The target is an Asp23/Gls24 family envelope stress response protein from Bacillaceae.

Target sequence: MKKSGKIMPKQNREVCRAVCAIVHANINENVFFQQSGVKTRISRLRRNAFADNGVIVELDQGYVKIKVYVDTIVGEYSILLNATELQKNLEEDIVLLTSFLPKEIDVIITGINVKKTQ

Starting nanobody binder, numbered sequentially along its chain: QVQLQESGGGLVQAGGSLRLSCAASGNISSIHSAGWYRQAPGKEREFVAGIAKSFTNYADSVKGRFTISRDNAKNTVYLQMNSLKPEDTAVYYCAARDYEEGVTYWGQGTQVTVSS

Backbone model:
Amino acid sequence: MKKSGKIMPKQNREVCRAVCAIVHANINENVFFQQSGVKTRISRLRRNAFADNGVIVELDQGYVKIKVYVDTIVGEYSILLNATELQKNLEEDIVLLTSFLPKEIDVIITGINVKKTQ
Amino acid sequence: QVQLQESGGGLVQAGGSLRLSCAASGNISSIHSAGWYRQAPGKEREFVAGIAKSFTNYADSVKGRFTISRDNAKNTVYLQMNSLKPEDTAVYYCAARDYEEGVTYWGQGTQVTVSS
Repeated sequence: MKKSGKIMPKQNREVCRAVCAIVHANINENVFFQQSGVKTRISRLRRNAFADNGVIVELDQGYVKIKVYVDTIVGEYSILLNATELQKNLEEDIVLLTSFLPKEIDVIITGINVKKTQ
Repeated sequence: QVQLQESGGGLVQAGGSLRLSCAASGNISSIHSAGWYRQAPGKEREFVAGIAKSFTNYADSVKGRFTISRDNAKNTVYLQMNSLKPEDTAVYYCAARDYEEGVTYWGQGTQVTVSS
């Protein structure tokens, strides 16, 4: 399972793309969050990372590390509990759909919106 | 409360085809995501294919031969298996996650045996 950390092979890019798609699908179906309006970028010095529309995925030696940038939707609910639920749902989906085990899933709140735009 | 029932397994000659079905029943609103796994005797369970709303993924060993699909109206997931090989012999398990519950459900499995 060990991979060289210097170049992202074609297979690893496909996995990162799959993880990003899974994350976006989960955000789209979540009533408490939406994709952040803040652009996300990764440093070109991070060779094992992939960024796509508010999601950063790093695949390192069989571990998946994810940062998800979202806006919260205004409402009467616990943001912490809902973010924890999103983390749990992402973990289960990623394992089910890719067999990669996420080691770290960070949900980063970048803003607050009145209602979902999708 | 949710039950997954696999069907379509059986004995087939190498080079042949089978279509597996996984029907979800019980208190399920809609399938969020689903996958197929398989386990050969003496081996660990391995990923075969996965499907979500606008995404599919396949293990390298089945890419180009197997196709996962779903029918949301019937809460059913399919695995079309073409160009079958003896190494595809295994018990195939369906797994699905319900959108509202966030829980992964597993079927009991269906045997696929590919003879040379």

All structures and binding effects described here are computed, not measured.

## Trial 1: Phe55Val

The binder's Phe55, in CDR2, rests against target Ala18, Ala21, Ile22 and Leu97. What does Phe55Val do?

Prediction: The edit is expected to diminish binding. Val55 reaches only target Ala21, although binder Lys53 now meets target Ala25. Valine is probably too small to cover this hydrophobic patch.

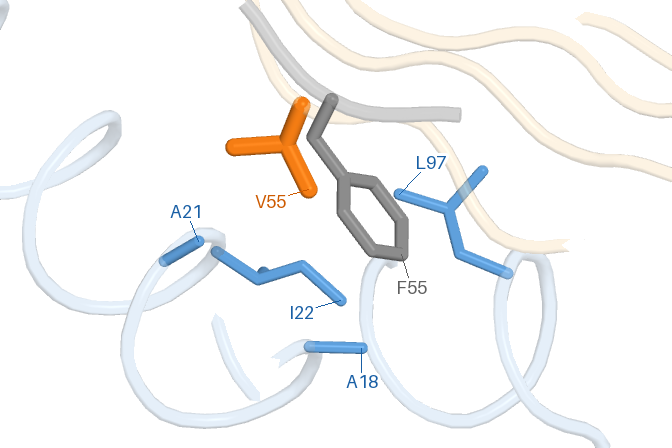
Phe55Val with target Ala18, Ala21, Ile22 and Leu97, showing the old side chain in gray, the new in orange and target residues in blue. In every panel, a dashed line is a polar contact in that particular model; the text goes by what most predictions agree on, which may be fewer bonds.

## Trial 2: His32Asn

In the binder's CDR1, His32 hydrogen-bonds to target Glu29 and Asp93. How does His32Asn fare?

Prediction: It is predicted to boost binding and is carried forward. Asn32 only grazes Glu29, but binder Tyr99 gains contact with target Asn26 and Asp93, hydrogen-bonding to the latter. The smaller residue may give that tyrosine room to settle.

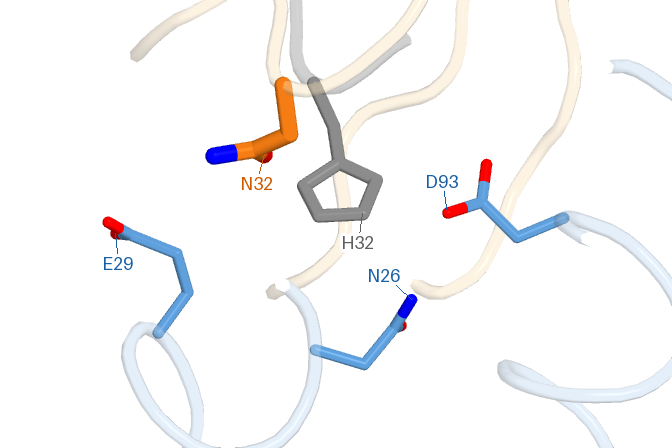
His32Asn with target Asn26, Glu29 and Asp93.

## Trial 3: Gly50Ile and Phe55Tyr

In CDR2, binder Gly50 brushes target Leu97, while Phe55 covers the hydrophobic patch. What happens with Gly50Ile and Phe55Tyr together?

Prediction: Modelled binding is greatly diminished relative to the best design so far. No reliable bound arrangement emerges. Isoleucine's bulk or tyrosine's hydroxyl might fit poorly, but their effects cannot be separated.

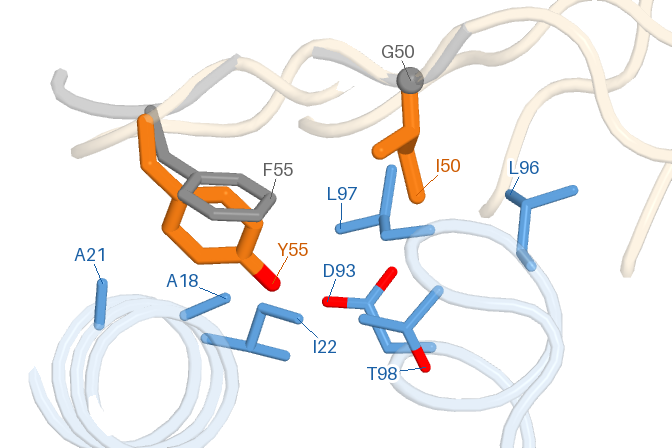
Gly50Ile and Phe55Tyr overlaid on the earlier pose, with target Ala18, Ala21, Ile22 and Leu97.

## Trial 4: Ser33Ala

The binder's Ser33, in CDR1, hydrogen-bonds to target Asp93 and touches target Leu97. What follows from Ser33Ala?

Prediction: This edit is predicted to diminish binding sharply, and the binder's placement becomes uncertain. Alanine lacks serine's hydroxyl, which suggests that the bond to Asp93 matters.

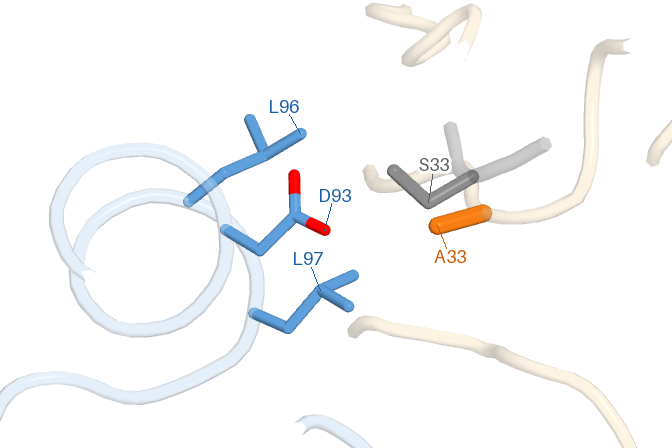
Ser33Ala with target Asp93, Leu96 and Leu97.

## Trial 5: Arg97Tyr

Binder Arg97, in CDR3, forms salt bridges with the target's Glu92 and Asp93, hydrogen-bonds to its Asn89 and lies against its Leu96. What does Arg97Tyr do?

Prediction: Binding is expected to diminish greatly, and the new contacts cannot be assigned with confidence. In this design, tyrosine may be unable to compensate for the lost salt bridges.

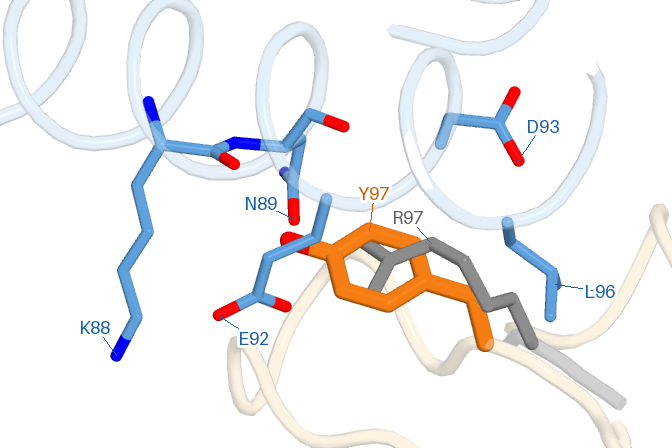
Arg97Tyr overlaid on the earlier pose, with target Asn89, Glu92, Asp93 and Leu96.

## Trial 6: Asn57His

Asn57, in the binder's CDR2, hydrogen-bonds to the backbone of target Leu97. How does Asn57His compare?

Prediction: It diminishes computed binding. His57 touches target Glu14 and Thr98 but loses the backbone bond, which probably depends on the reach and geometry of asparagine's amide.

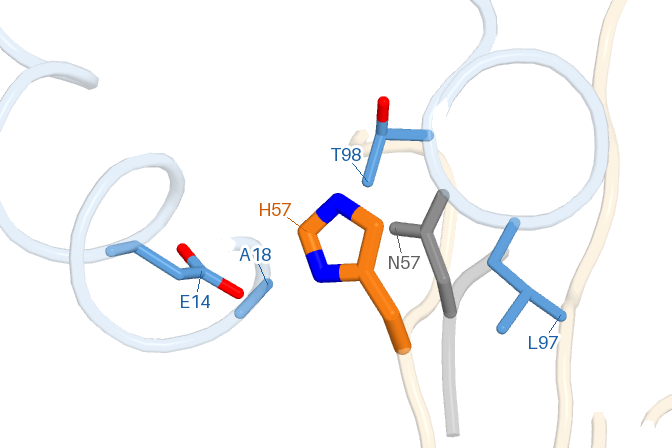
Asn57His with target Glu14, Ala18, Leu97 and Thr98.

## Trial 7: Ala52Leu

Binder Ala52, in CDR2, makes only glancing contact with target Leu97. What comes of Ala52Leu?

Prediction: A boost in binding is predicted, and the edit joins His32Asn in the best design so far. Leu52 nestles against target Ile22, Ala25 and Leu97, apparently filling spare hydrophobic space. Binder Lys53 also gains a salt bridge to target Glu29, and binder Tyr99 a hydrogen bond to target Asn26.

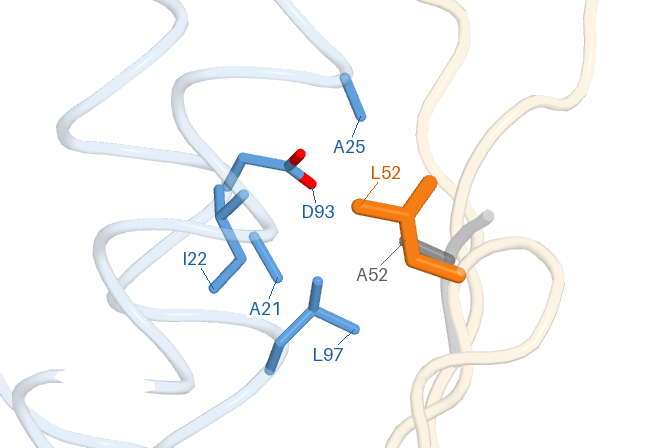
Ala52Leu with target Ile22, Ala25 and Leu97.

## Trial 8: Arg97Asn and Tyr99Gln

In CDR3, binder Arg97 pairs with target Glu92 and Asp93, while binder Tyr99 contacts target Asn26, Glu29 and Asp93. What about Arg97Asn with Tyr99Gln?

Prediction: Computed binding is about unchanged, and neither edit is kept. Asn97 hydrogen-bonds to the target's Asp93 and Glu92 backbone and touches its Leu96. Gln99 bonds to target Asn26 and meets target Asn89. These neutral contacts may offset the lost salt bridges.

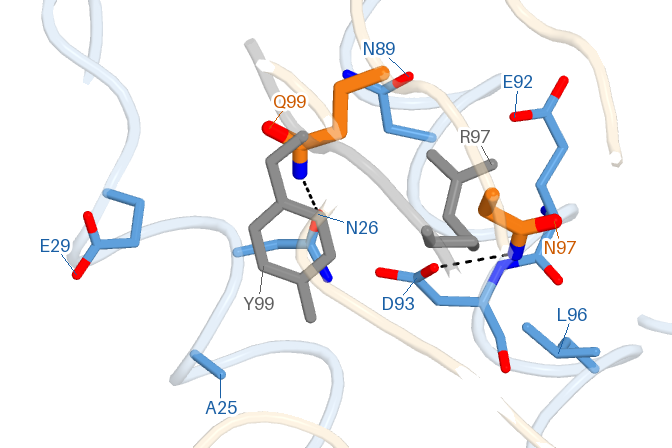
Arg97Asn and Tyr99Gln with target Asn26, Asn89, Glu92, Asp93 and Leu96.

## Trial 9: Phe55Val

With Asn32 and Leu52 in the binder, its Phe55 lies against target Ala18, Ala21 and Ile22. What does Phe55Val do in this setting?

Prediction: Again it is predicted to diminish binding. Val55 retains only target Ala21, so the added leucine does not seem to replace the ring's coverage.

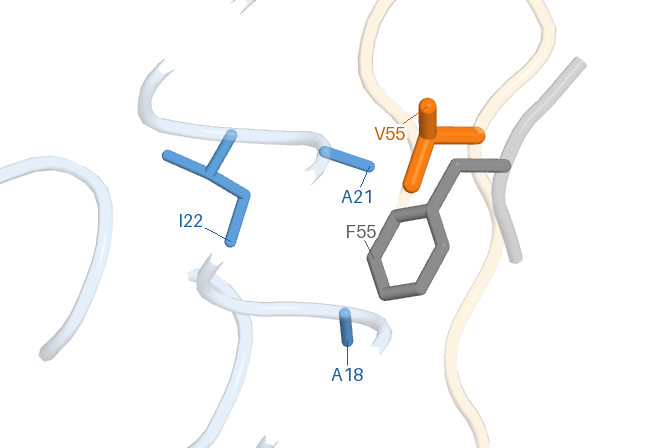
Phe55Val with target Ala18, Ala21 and Ile22.

## Trial 10: Arg97Tyr and Asp98Ser

Binder Arg97 still contacts target Asn89, Glu92, Asp93 and Leu96, while its CDR3 neighbor Asp98 has no lasting target contact. How do Arg97Tyr and Asp98Ser fare together?

Prediction: The pair is expected to boost binding, and both are kept. Tyr97 hydrogen-bonds to target Asn89 and leans on target Glu92, while Ser98 has no stable target partner. Binder Thr104 gains a hydrogen bond to Glu92, and binder Tyr99 shifts its packing from target Asn26 and Glu29 to Asn89.

Removing a negative charge near an acidic surface may help. However, both Ser98 and Leu52 are new since Arg97Tyr was tried alone, so neither can be credited with the reversal.

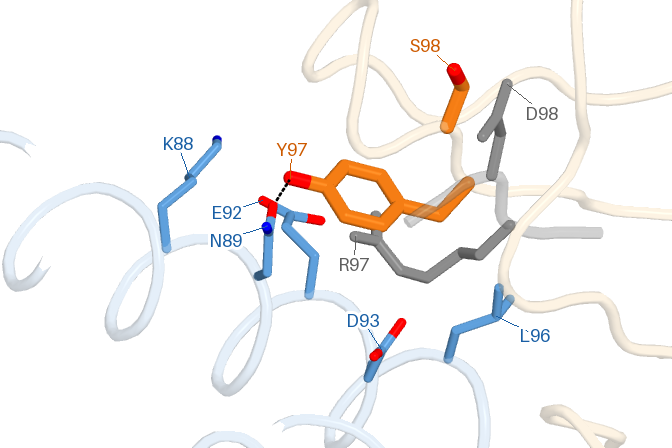
Arg97Tyr and Asp98Ser with target Asn89, Glu92, Asp93 and Leu96.

## Trial 11: Asn57Phe

Binder Asn57 retains its hydrogen bond to the target's Leu97 backbone. What is the effect of Asn57Phe?

Prediction: Modelled binding diminishes steeply. Phe57 lies against target Ala18, Ile22 and Leu97, while binder Phe55 loses those contacts and meets target Ala25. The new ring seems to displace the existing one while giving up the backbone bond.

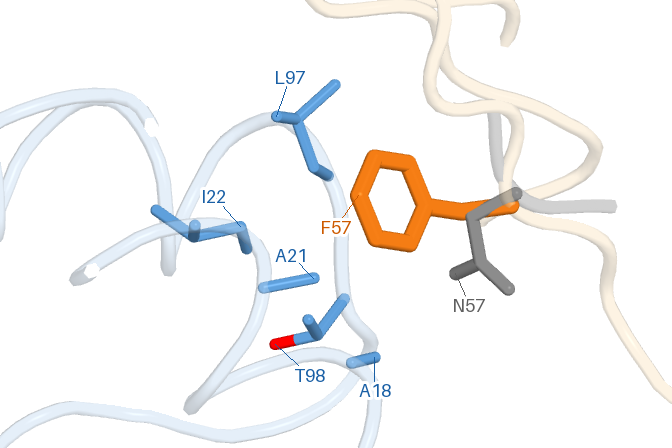
Asn57Phe with target Ala18, Ile22 and Leu97.

## Trial 12: Lys53Ala

Lys53, in the binder's CDR2, forms a salt bridge with target Glu29. What happens with Lys53Ala?

Prediction: Binding is expected to stay about level, and lysine is retained. Ala53 makes no persistent target contact. The bridge may contribute little, as is common when water competes for charged groups.

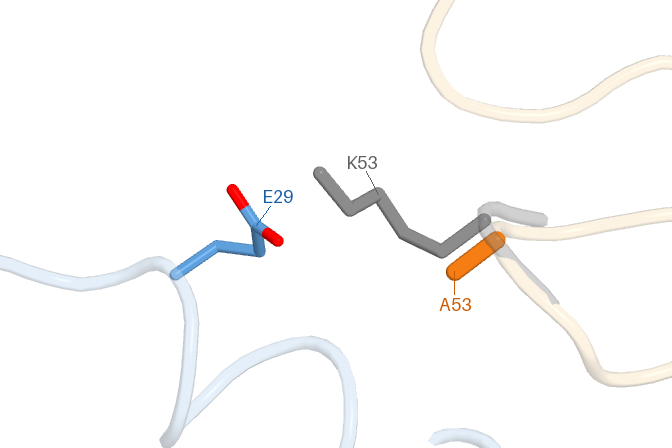
Lys53Ala with target Glu29.

## Trial 13: Ser33Asn and Ile51Met

Binder Ser33 bonds to target Asp93, and binder Ile51, in CDR2, skims target Leu97. What do Ser33Asn and Ile51Met do?

Prediction: Together they are predicted to diminish binding greatly. Asn33 still bonds to Asp93 and touches target Leu96 and Leu97, Met51 remains marginal, and binder Tyr99 loses its bond to target Asn26. The larger Asn33 may disturb its neighbors, though either edit could be responsible.

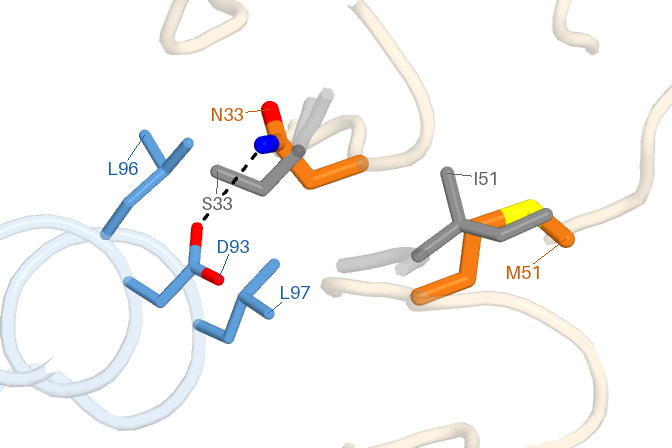
Ser33Asn and Ile51Met with target Asp93, Leu96 and Leu97.

## Trial 14: Ser30Arg

The binder's Ser30, in CDR1, has no consistent target contact. How does Ser30Arg fare?

Prediction: Computed binding holds roughly steady, and the edit is not kept. Arg30 only brushes target Glu29, probably too loosely for the opposite charges to matter.

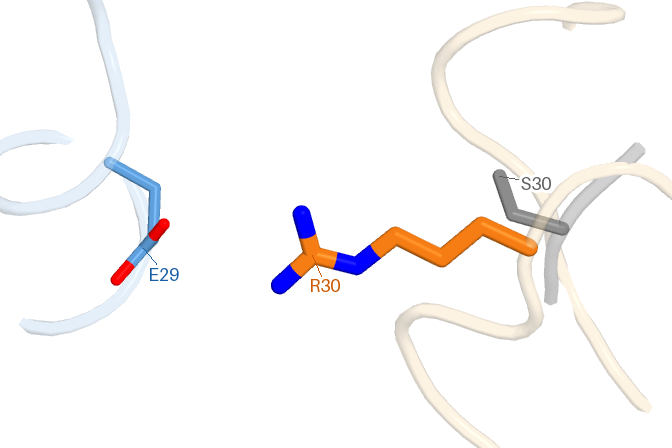
Ser30Arg with target Glu29.

## Trial 15: Leu52His and Tyr99Glu

Binder Leu52 sits against target Ile22, Ala25 and Leu97, and binder Tyr99 hydrogen-bonds to target Asn26 and Asp93. What follows from Leu52His with Tyr99Glu?

Prediction: The pair sharply diminishes modelled binding. His52 bonds to Asp93 and keeps Leu97 but loses Ile22 and Ala25. Glu99 loses tyrosine's hydrogen bonds and lies near target Glu29 and Asp93. Lost hydrophobic contact and charge repulsion could both contribute.

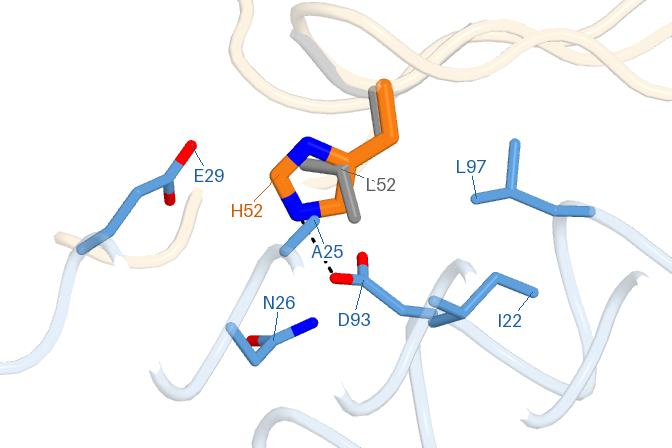
Leu52His with target Ile22, Ala25, Asp93 and Leu97.

## Trial 16: Gly35Tyr

Gly35, in the binder's CDR1, just reaches target Leu96. What does Gly35Tyr do?

Prediction: It is expected to diminish binding greatly. Tyr35 bonds to the target's Asp93 and touches its Leu96 and Leu97, while binder Ser33 loses contact with Leu97. The contacts alone do not explain so large a drop, though crowding is plausible.

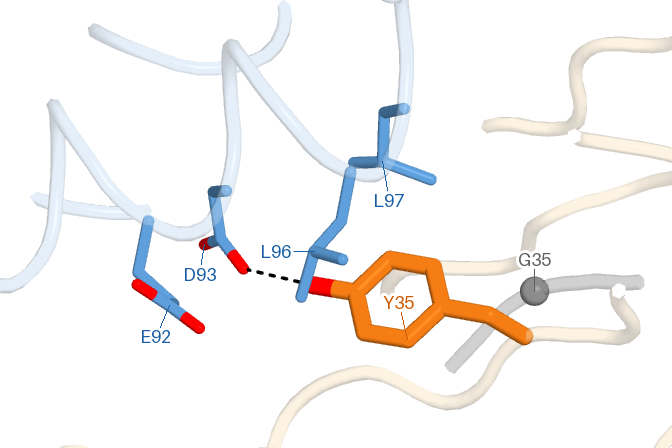
Gly35Tyr with target Glu92, Asp93, Leu96 and Leu97.

## Which design comes out best?

The overall best carries His32Asn, Ala52Leu, Arg97Tyr and Asp98Ser. Together they are predicted to boost binding greatly over the start, with a confidently modelled interface.

Final sequence: QVQLQESGGGLVQAGGSLRLSCAASGNISSINSAGWYRQAPGKEREFVAGILKSFTNYADSVKGRFTISRDNAKNTVYLQMNSLKPEDTAVYYCAAYSYEEGVTYWGQGTQVTVSS

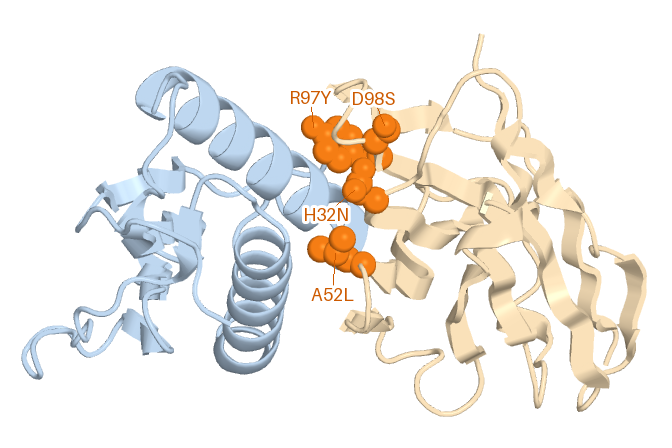
The final complex, with the target pale blue, the binder pale orange and the changed side chains as orange spheres.

## What does this target want from a binder?

The predictions favor hydrophobic cover for target Ala18, Ala21, Ile22, Ala25 and Leu97, supplied by leucine at binder position 52 and phenylalanine at 55. They also favor compact hydrogen-bonding residues: binder Ser33 for target Asp93, and binder Asn57 for the target's Leu97 backbone. Framework Tyr37 bonds to the backbone of target Val95 and Leu96, and framework Phe47 touches target Leu97, though neither is tested here.

Along the target's polar Asn26, Asn89, Glu92 and Asp93, the favored design uses binder Tyr97, Tyr99 and Thr104 for hydrogen bonds, accompanied by Asn32 and Ser98. Tyr97 is favored only in combination with other edits, and positive charge at binder position 30 or 53 makes little predicted difference.

The predictions argue against shrinking binder Phe55 to valine, removing Ser33's hydroxyl, or placing rings at 35 or 57. On the weaker evidence of paired edits, they also caution against bulk at 50, a polar residue at 52 and an acid at 99.